Client: The target is a bacterial nuclear transport factor 2 family protein: MNDNEMSNLITSYIEAYNDFDVEGMLRLLHEKVVFRNISNGVVDTETKGIEEFRMLAEQSAKLFAQRRQTIKEMTIDGDRAEIEIDYVGTPAIDLPNGLKAGETIRLGGKSIFYVKNGKIIVLEDHS

The starting nanobody is: QVQLVESGGGLVQPGRSLRLSCAASGYISRYPELAWYRQAPGKQRELVASILIGNIELYADSVKGRFTISRDNGKNTVYLQMNSLKPEDTAVYYCNVGLEEYWGQGTQVTVSS

This is the structural model for those sequences.
């Protein structure tokens, strides 16, 4: 995969994420995709295979009323890409006497993509 | 399919502490949300605390500073540490995984003199 194809793949994935387009995200993933979320060096969330990822992605989309990842930098090396991102999210969970659905969360982070056969096969989100 | 079993509830005096545990039959690491809810008699179920993907912790205003949600992915267990308990904390406490997907049967917490 050339660098333009890699960039288009990753950009399409981030656009689908920002649009709450779970099926759009899934079309870019390998059937055997592995996803990991790493917080402070610890894996807190991990899925293996596209069906586990689908369940995670559908549930995650319900957690937020608004979400946006903005790519700040992208480095491509063969079948590996790394992006630096700014994340902005507004939780959608209704807390009758707690956290309001309108409270914005801002984080910086990094995502690492490995590609096989034109599909994302490993995705790691670091924060 | 994940089964959730809460434990650690009981009758305690105001000002005391309890620690609730929620043992899951499957990997809790595959869900983007782990939570504790509670329901007092005659009231609607309300969110007490949650851990979202990215270790974002959310707390109801009424429990901030007193309750702490945590997890141990290796043991497939979610915890709620409840300090400085008040009579208004009296409720059945439910573990929830995957937003509304999986629920435990609940454990009673009663805070009374």
């Amino acid at each position: 995969m050339n660098d333009n194809e890699m960039s288009n793949l990753i950009t399409s994935y981030i656009e689908a994420y920002n649009d709450f387009d779970v099926e759009g995200m899934l079309r870019l993933l390998h059937e055997k995709v592995v996803f990991r979320n790493i917080s402070n060096g610890v894996v807190d969330t991990e899925t293996k295979g596209i069906e586990e990822f689908r369940m995670l992605a559908e549930q995650s989309a319900k957690l937020f009323a608004q979400r946006r990842q903005t790519i700040k930098e992208m480095t491509i090396d063969g079948d590996r890409a790394e992006i630096e991102i700014d994340y902005v999210g507004t939780p959608a969970i209704d807390l009758p006497n707690g956290l309001k659905a309108g409270e914005t969360i801002r984080l910086g982070g990094k995502s690492i993509f490995y590609v096989k056969n034109g599909k994302i096969i490993v995705l790691e989100d670091h924060s | 399919q994940v089964q959730l079993v809460e434990s650690g509830g009981g009758l305690v005096q105001p000002g005391r502490s309890l620690r609730l545990s929620c043992a899951a039959s499957g990997y809790i690491s595959r869900y983007p949300e782990l939570a504790w809810y509670r329901q007092a008699p005659g009231k609607q179920r309300e969110l007490v605390a949650s851990i979202l993907i990215g270790n974002i912790e959310l707390y109801a205003d009424s429990v901030k500073g007193r309750f702490t949600i945590s997890r141990d992915n290796g043991k497939n267990t979610v915890y709620l540490q409840m300090n400085s308990l008040k009579p208004e904390d009296t409720a059945v406490y439910y573990c929830n995984v995957g937003l509304e997907e999986y629920w435990g049967q609940g454990t009673q917490v009663t805070v009374s003199s």

Consultant: All structures and binding outcomes here are computed predictions, and none is a measurement.

Client: What's S50A, numbering sequentially along the chain, likely to do to binding?

Consultant: Likely diminish it greatly. The binder's Ser50, in CDR2, only grazes target Ile93, yet removing its hydroxyl leaves no reliable binding pose. So slight a contact doesn't explain the loss.

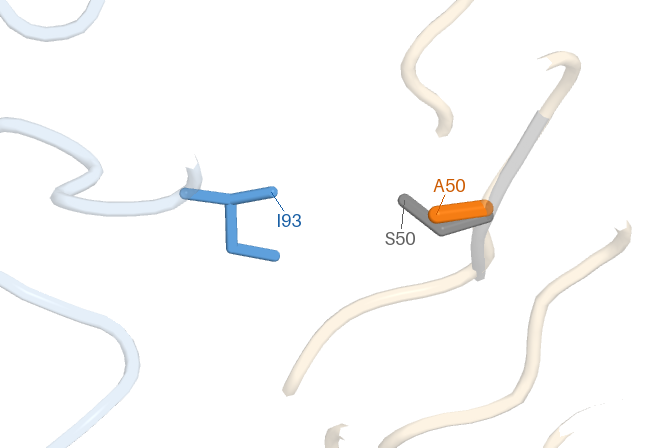
S50A overlaid on the earlier pose near target Ile93, with the old side chain gray, the new one orange and target residues blue. These views use one predicted model apiece and draw its polar contacts as dashes; the description keeps to bonds found in a majority of the models.

Client: If the best design so far acquires S29F/Y31F, which way would predicted binding move?

Consultant: Downward, most likely. In CDR1, position 29 keeps its backbone hydrogen bond to target Glu46, and Phe31 rests on target Met55, which tyrosine only brushed. But the binder's Arg30 loses its salt bridge to target Glu52, and its Asn73 loses a hydrogen bond to the target's Asp44 backbone. Either replacement could be responsible.

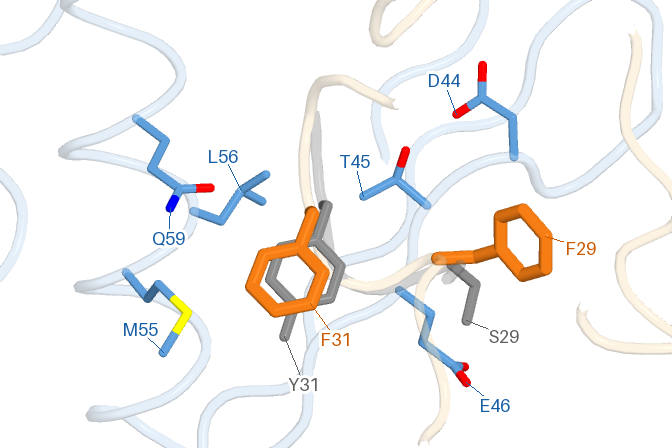
S29F/Y31F with target Asp44, Glu46 and Met55.

Client: Could S29M give a tighter hold?

Consultant: No, the predicted hold stays similar. Methionine keeps the backbone bond and adds contact with target Val43 and Asp44, while the binder's Tyr27 gains a hydrogen bond to target Glu46. Extra contacts need not bring a gain.

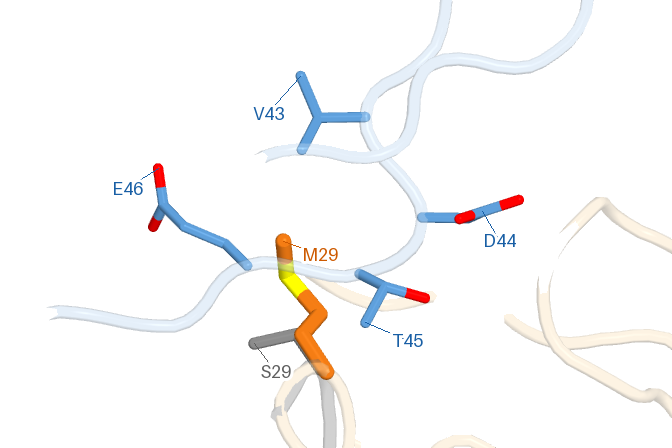
S29M with target Val43, Asp44 and Glu46.

Client: Might P32W/L58V be expected to bind more poorly?

Consultant: Yes, much poorer binding is expected, with no dependable pose. The binder's Pro32 nestles against target Leu56, Gln59, Ser60 and Leu63, while its Leu58 skims target Ile93. Tryptophan may be too bulky against that helix, though valine could contribute.

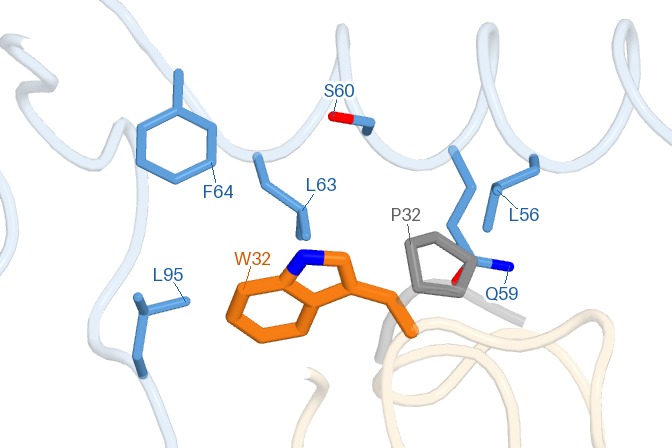
P32W with target Leu56, Gln59, Ser60 and Leu63.

Client: Would Y59M/L99E be considered affinity-maturing?

Consultant: No, it sharply erodes predicted affinity, and no convincing pose emerges. The binder's Tyr59 has no consistent target contact, but its CDR3 Leu99 lies against target Gln59, Lys62 and Leu63. A charge may suit that partly greasy spot poorly, although the replacements aren't separated.

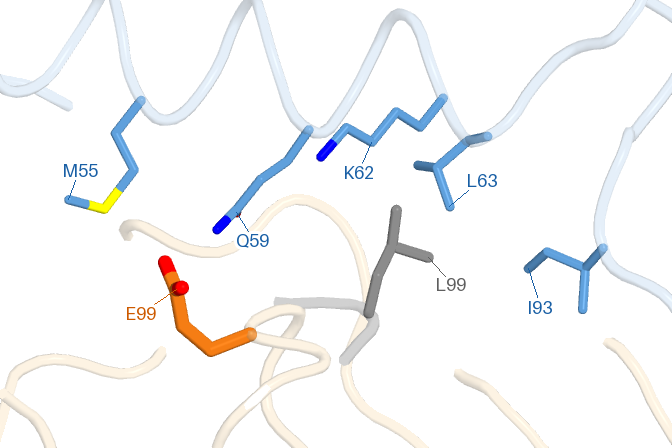
L99E overlaid on the earlier pose near target Gln59, Lys62 and Leu63.

Client: What is the expected outcome of I53H?

Consultant: Likely severely impaired relative to the best design so far. The binder's Ile53, in CDR2, sits against target strand residues Phe35, Asn37 and Thr45. Histidine gives no trustworthy pose, perhaps because its rigid ring fits badly there.

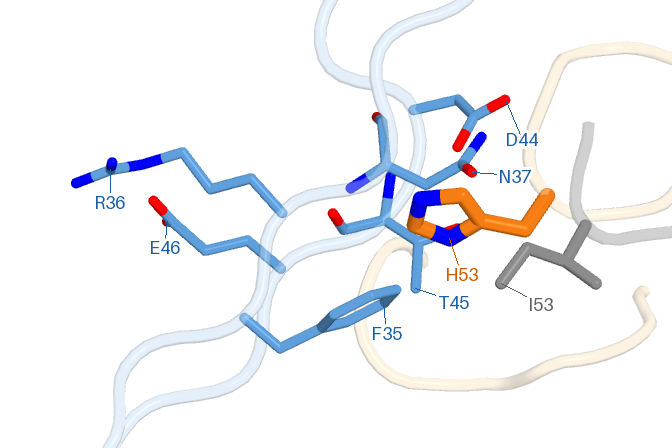
I53H overlaid on the earlier pose near target Phe35, Asn37 and Thr45.

Client: What's L58I likely to do?

Consultant: Likely nothing. Leucine in this CDR2 position skims target Ile93, whereas isoleucine meets both Pro91 and Ile93. The closer hydrophobic fit brings no clear benefit, so leucine stays.

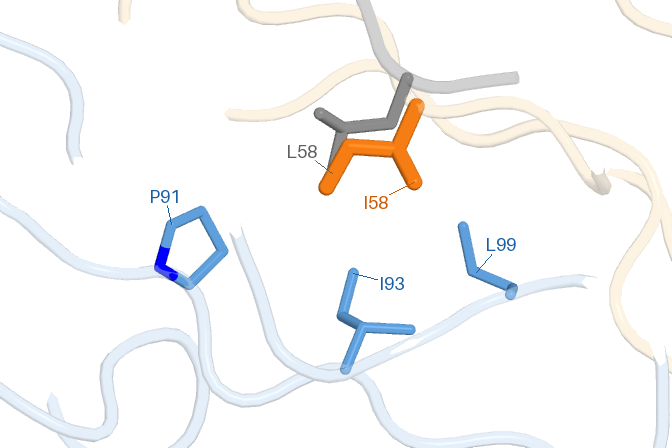
L58I with target Pro91 and Ile93.

Client: With G98R, which way would binding move?

Consultant: Steeply downward, most likely. The binder's Gly98, in CDR3, just reaches target Gln59. With arginine no pose holds up, which suggests too little room for a long, charged side chain.

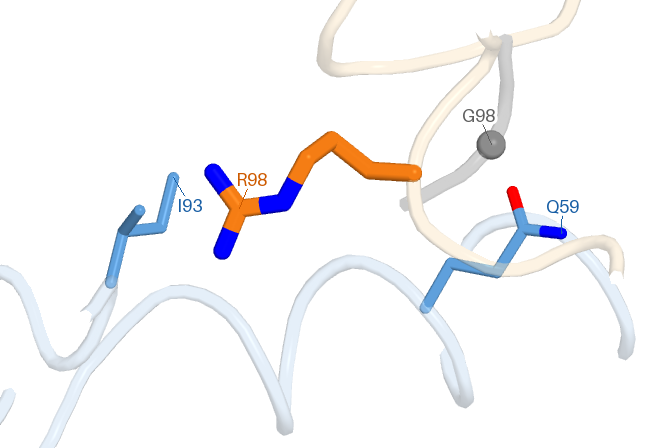
G98R overlaid on the earlier pose near target Gln59 and Ile93.

Client: Could R30K tighten the hold?

Consultant: Yes, a tighter hold is predicted, making this the best design so far. The binder's Arg30 both leans on target Glu52 and forms a salt bridge with it; lysine keeps the bridge. The slimmer cation may fit more easily, but the contacts don't show why it does better.

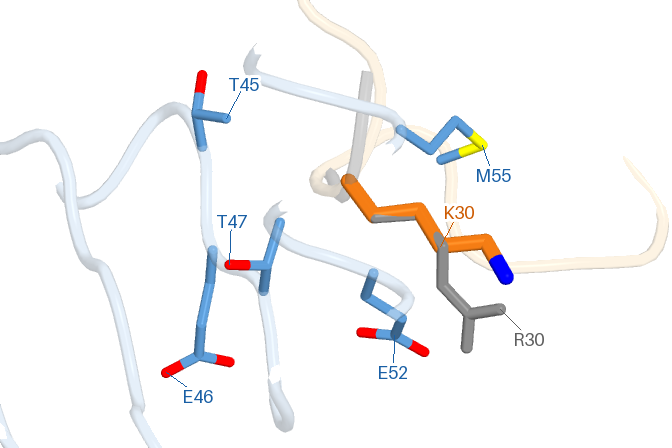
R30K with target Glu52 and Met55.

Client: Might L58I/L99I be expected to bind more poorly?

Consultant: No, predicted binding is similar, so neither is kept. The binder's Ile58 adds target Ile93 to leucine's contact with Pro91, and its Ile99 meets target Gln59 and Leu63 as leucine does. Both preserve size and hydrophobicity, which probably explains the tolerance.

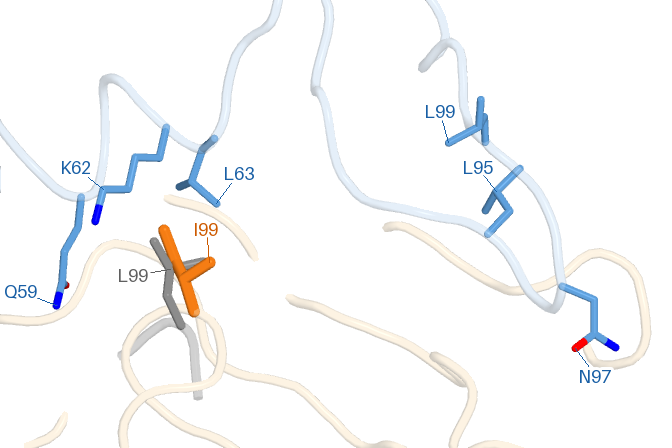
L99I with target Gln59 and Leu63.

Client: Would K30F/G54T mature affinity?

Consultant: No, predicted affinity falls a long way, with no reliable pose. Phenylalanine cannot replace the salt bridge from the binder's Lys30 to target Glu52. Threonine also adds bulk where the binder's Gly54 passes target Asn37, Ser39 and Asp44. Either could be the cause.

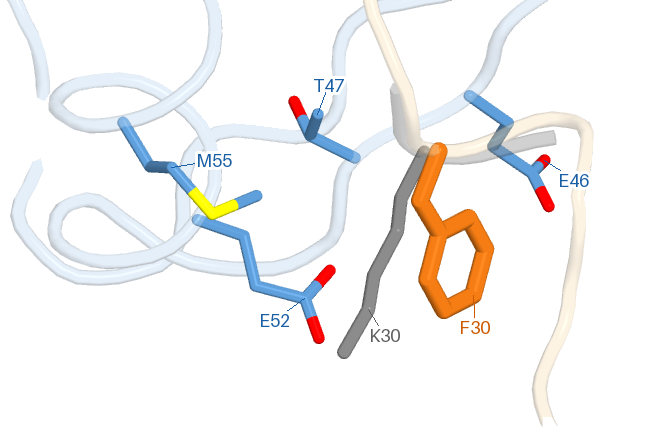
K30F overlaid on the earlier pose near target Glu52 and Met55.

Client: What outcome is expected for S50G?

Consultant: Likely greatly impaired. The binder's Ser50 has no persistent target contact in this design, yet glycine, like alanine, leaves no settled pose. Trimming this side chain may remove support for the binder's own binding face.

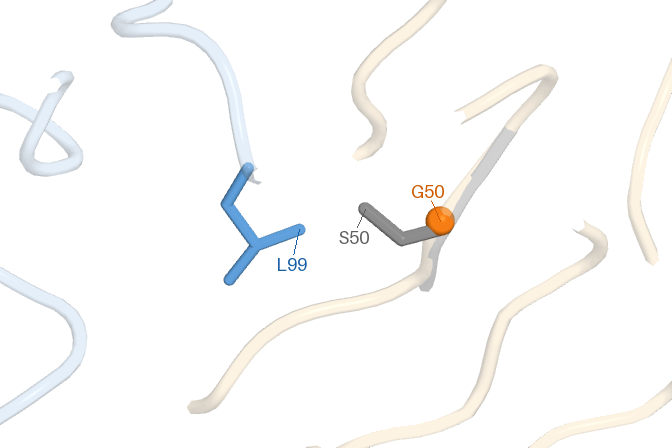
S50G overlaid on the earlier pose near target Leu99.

Client: What's L99M/E100L likely to do?

Consultant: Likely weaken binding drastically, with no credible pose. The binder's Leu99 rests on target Gln59 and Leu63, while its Glu100 makes no lasting contact. Methionine is still hydrophobic, so side-chain shape or the lost charge next door might matter.

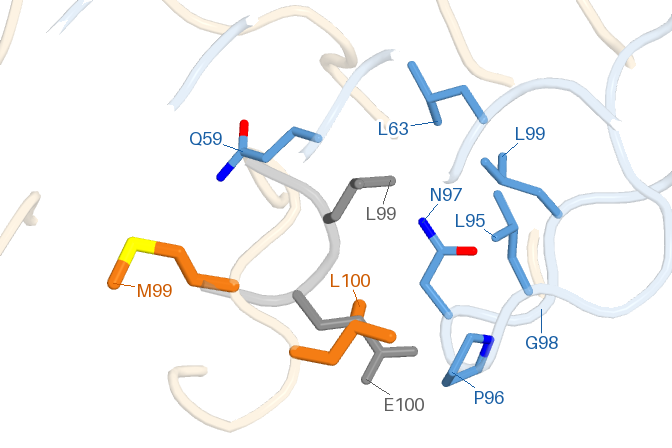
L99M/E100L overlaid on the earlier pose near target Gln59, Leu63 and Leu95.

Client: If the binder acquires I53Q, where does binding go?

Consultant: Probably nowhere; the prediction stays flat. Glutamine keeps isoleucine's contacts with target Phe35, Asn37 and Thr45, though the binder's Pro32 slips off target Leu56 and its Leu58 off target Pro91. Set beside histidine, this suggests shape matters more than polarity here.

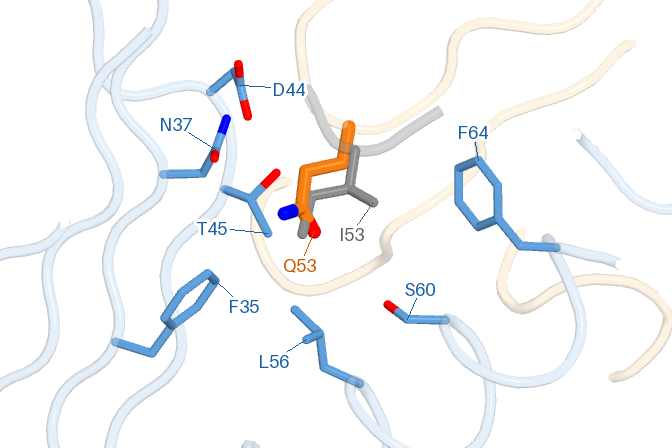
I53Q with target Phe35, Asn37 and Thr45.

Client: Could S50I give a tighter hold?

Consultant: No, the modelled hold is about the same. Isoleucine reaches target Leu95, which serine doesn't, and the pose shifts. The binder's Leu58 picks up target Leu99, but both it and the binder's Leu52 leave target Pro91. Position 50 seems to tolerate growth better than trimming, and serine stays.

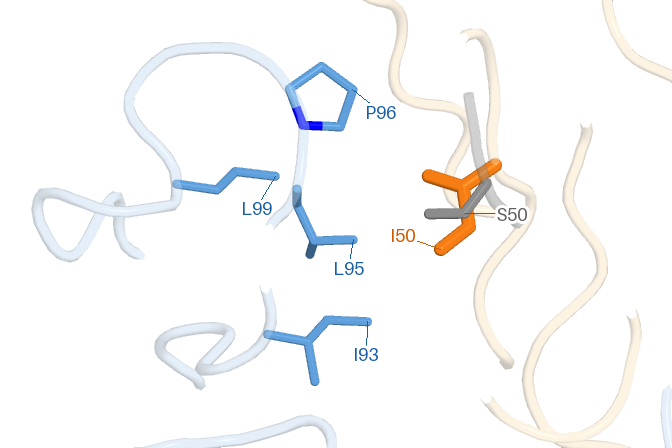
S50I with target Ile93, Leu95 and Leu99.

Client: Might L52K be expected to bind more poorly?

Consultant: Yes, far poorer binding is expected. The binder's Leu52, in CDR2, lies against target Leu63 and Pro91. Lysine gives no dependable pose, plausibly because those nonpolar neighbours offer its charge no partner.

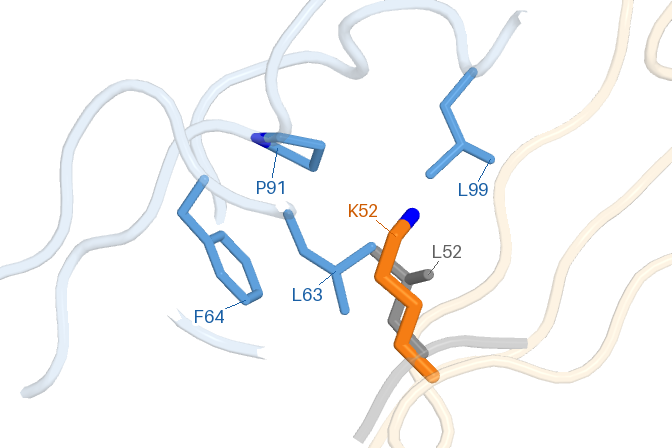
L52K overlaid on the earlier pose near target Leu63, Phe64 and Pro91.

Client: Would E33M be affinity-maturing?

Consultant: Yes, predicted affinity rises, and this becomes the best design so far. The binder's Glu33, in CDR1, sits against target Leu63; methionine keeps that contact and reaches target Ile93 too. A flexible nonpolar chain presumably suits these greasy residues better than a carboxylate.

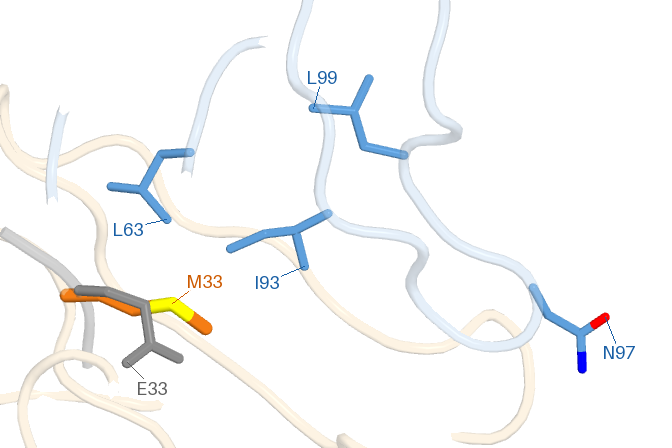
E33M with target Leu63 and Ile93.

Client: What is the expected outcome of Y31F/G98N?

Consultant: Likely impaired, so it isn't carried forward. The binder's Phe31 and Asn98 turn glancing contacts with target Met55 and Gln59, respectively, into fuller ones, but its framework Leu47 loses target Leu95. Both variants containing Y31F fare worse, hinting that the hydroxyl matters, though neither isolates it.

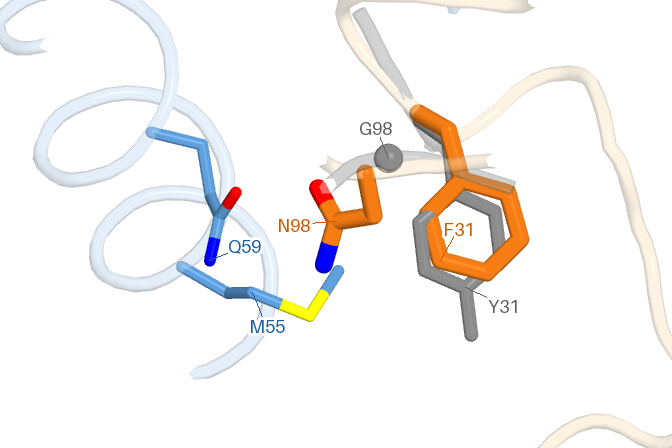
Y31F/G98N with target Met55 and Gln59.

Client: What's P32A/G98N likely to do?

Consultant: Likely enhance binding, and both are kept. The binder's Ala32 meets target Gln59 and Ser60, where proline met Leu56, Gln59 and Leu63, and its Asn98 again settles against Gln59. The binder's Leu47 gains contact with target Lys100, and its Tyr59 gains a backbone hydrogen bond to that residue. Meanwhile its Ile53 leaves target Thr45 and its Leu99 leaves target Gln59. Alanine may let the binder reseat, but neither replacement can take sole credit.

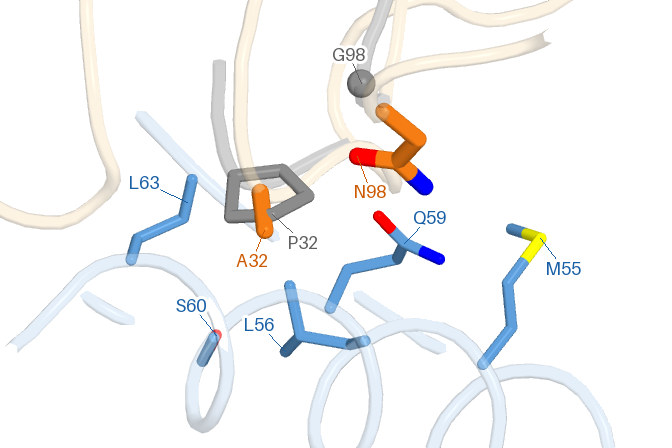
P32A/G98N with target Leu56, Gln59, Ser60 and Leu63.

Client: Which design is best overall?

Consultant: That last variant, carrying R30K/P32A/E33M/G98N. It has a well-defined modelled interface and is predicted to bind far better than the start. Its sequence is: QVQLVESGGGLVQPGRSLRLSCAASGYISKYAMLAWYRQAPGKQRELVASILIGNIELYADSVKGRFTISRDNGKNTVYLQMNSLKPEDTAVYYCNVNLEEYWGQGTQVTVSS

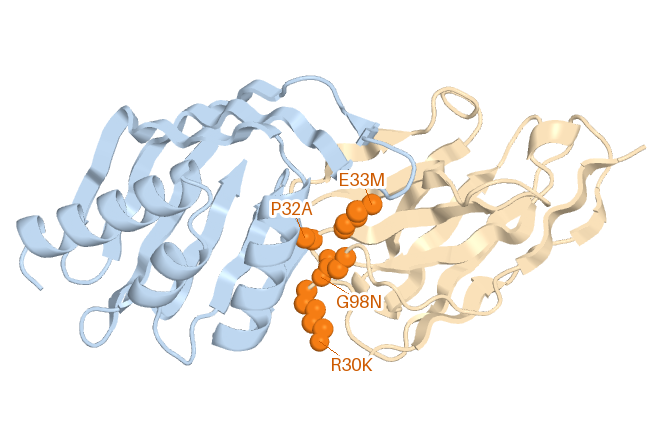
The final complex, with the target pale blue, the binder pale orange and side chains that differ from the start as orange spheres.

Client: What does this target want from a binder?

Consultant: The predictions favor nonpolar side chains over the target's Leu63, Phe64, Pro91 and Ile93, supplied by the binder's Met33, Leu52, Ile56, Leu58 and Leu99. Along the target's helix, they favor lysine at binder position 30 to pair with Glu52, tyrosine retained at 31 beside Met55, and Ala32 together with Asn98 at Gln59. Binder position 53 accepts isoleucine or glutamine against target Phe35. Hydrogen bonds involving backbone atoms secure the edges, from binder Ser29 to target Glu46, binder Arg71 and Asn73 to target Asp44, and binder Tyr59 to target Lys100.

In the binder, they argue against trimming Ser50, or placing lysine at 52, histidine at 53 or arginine at 98. Aromatic rings at 30 or 32 and glutamate or methionine at 99 are also suspect, though they appear only in paired replacements.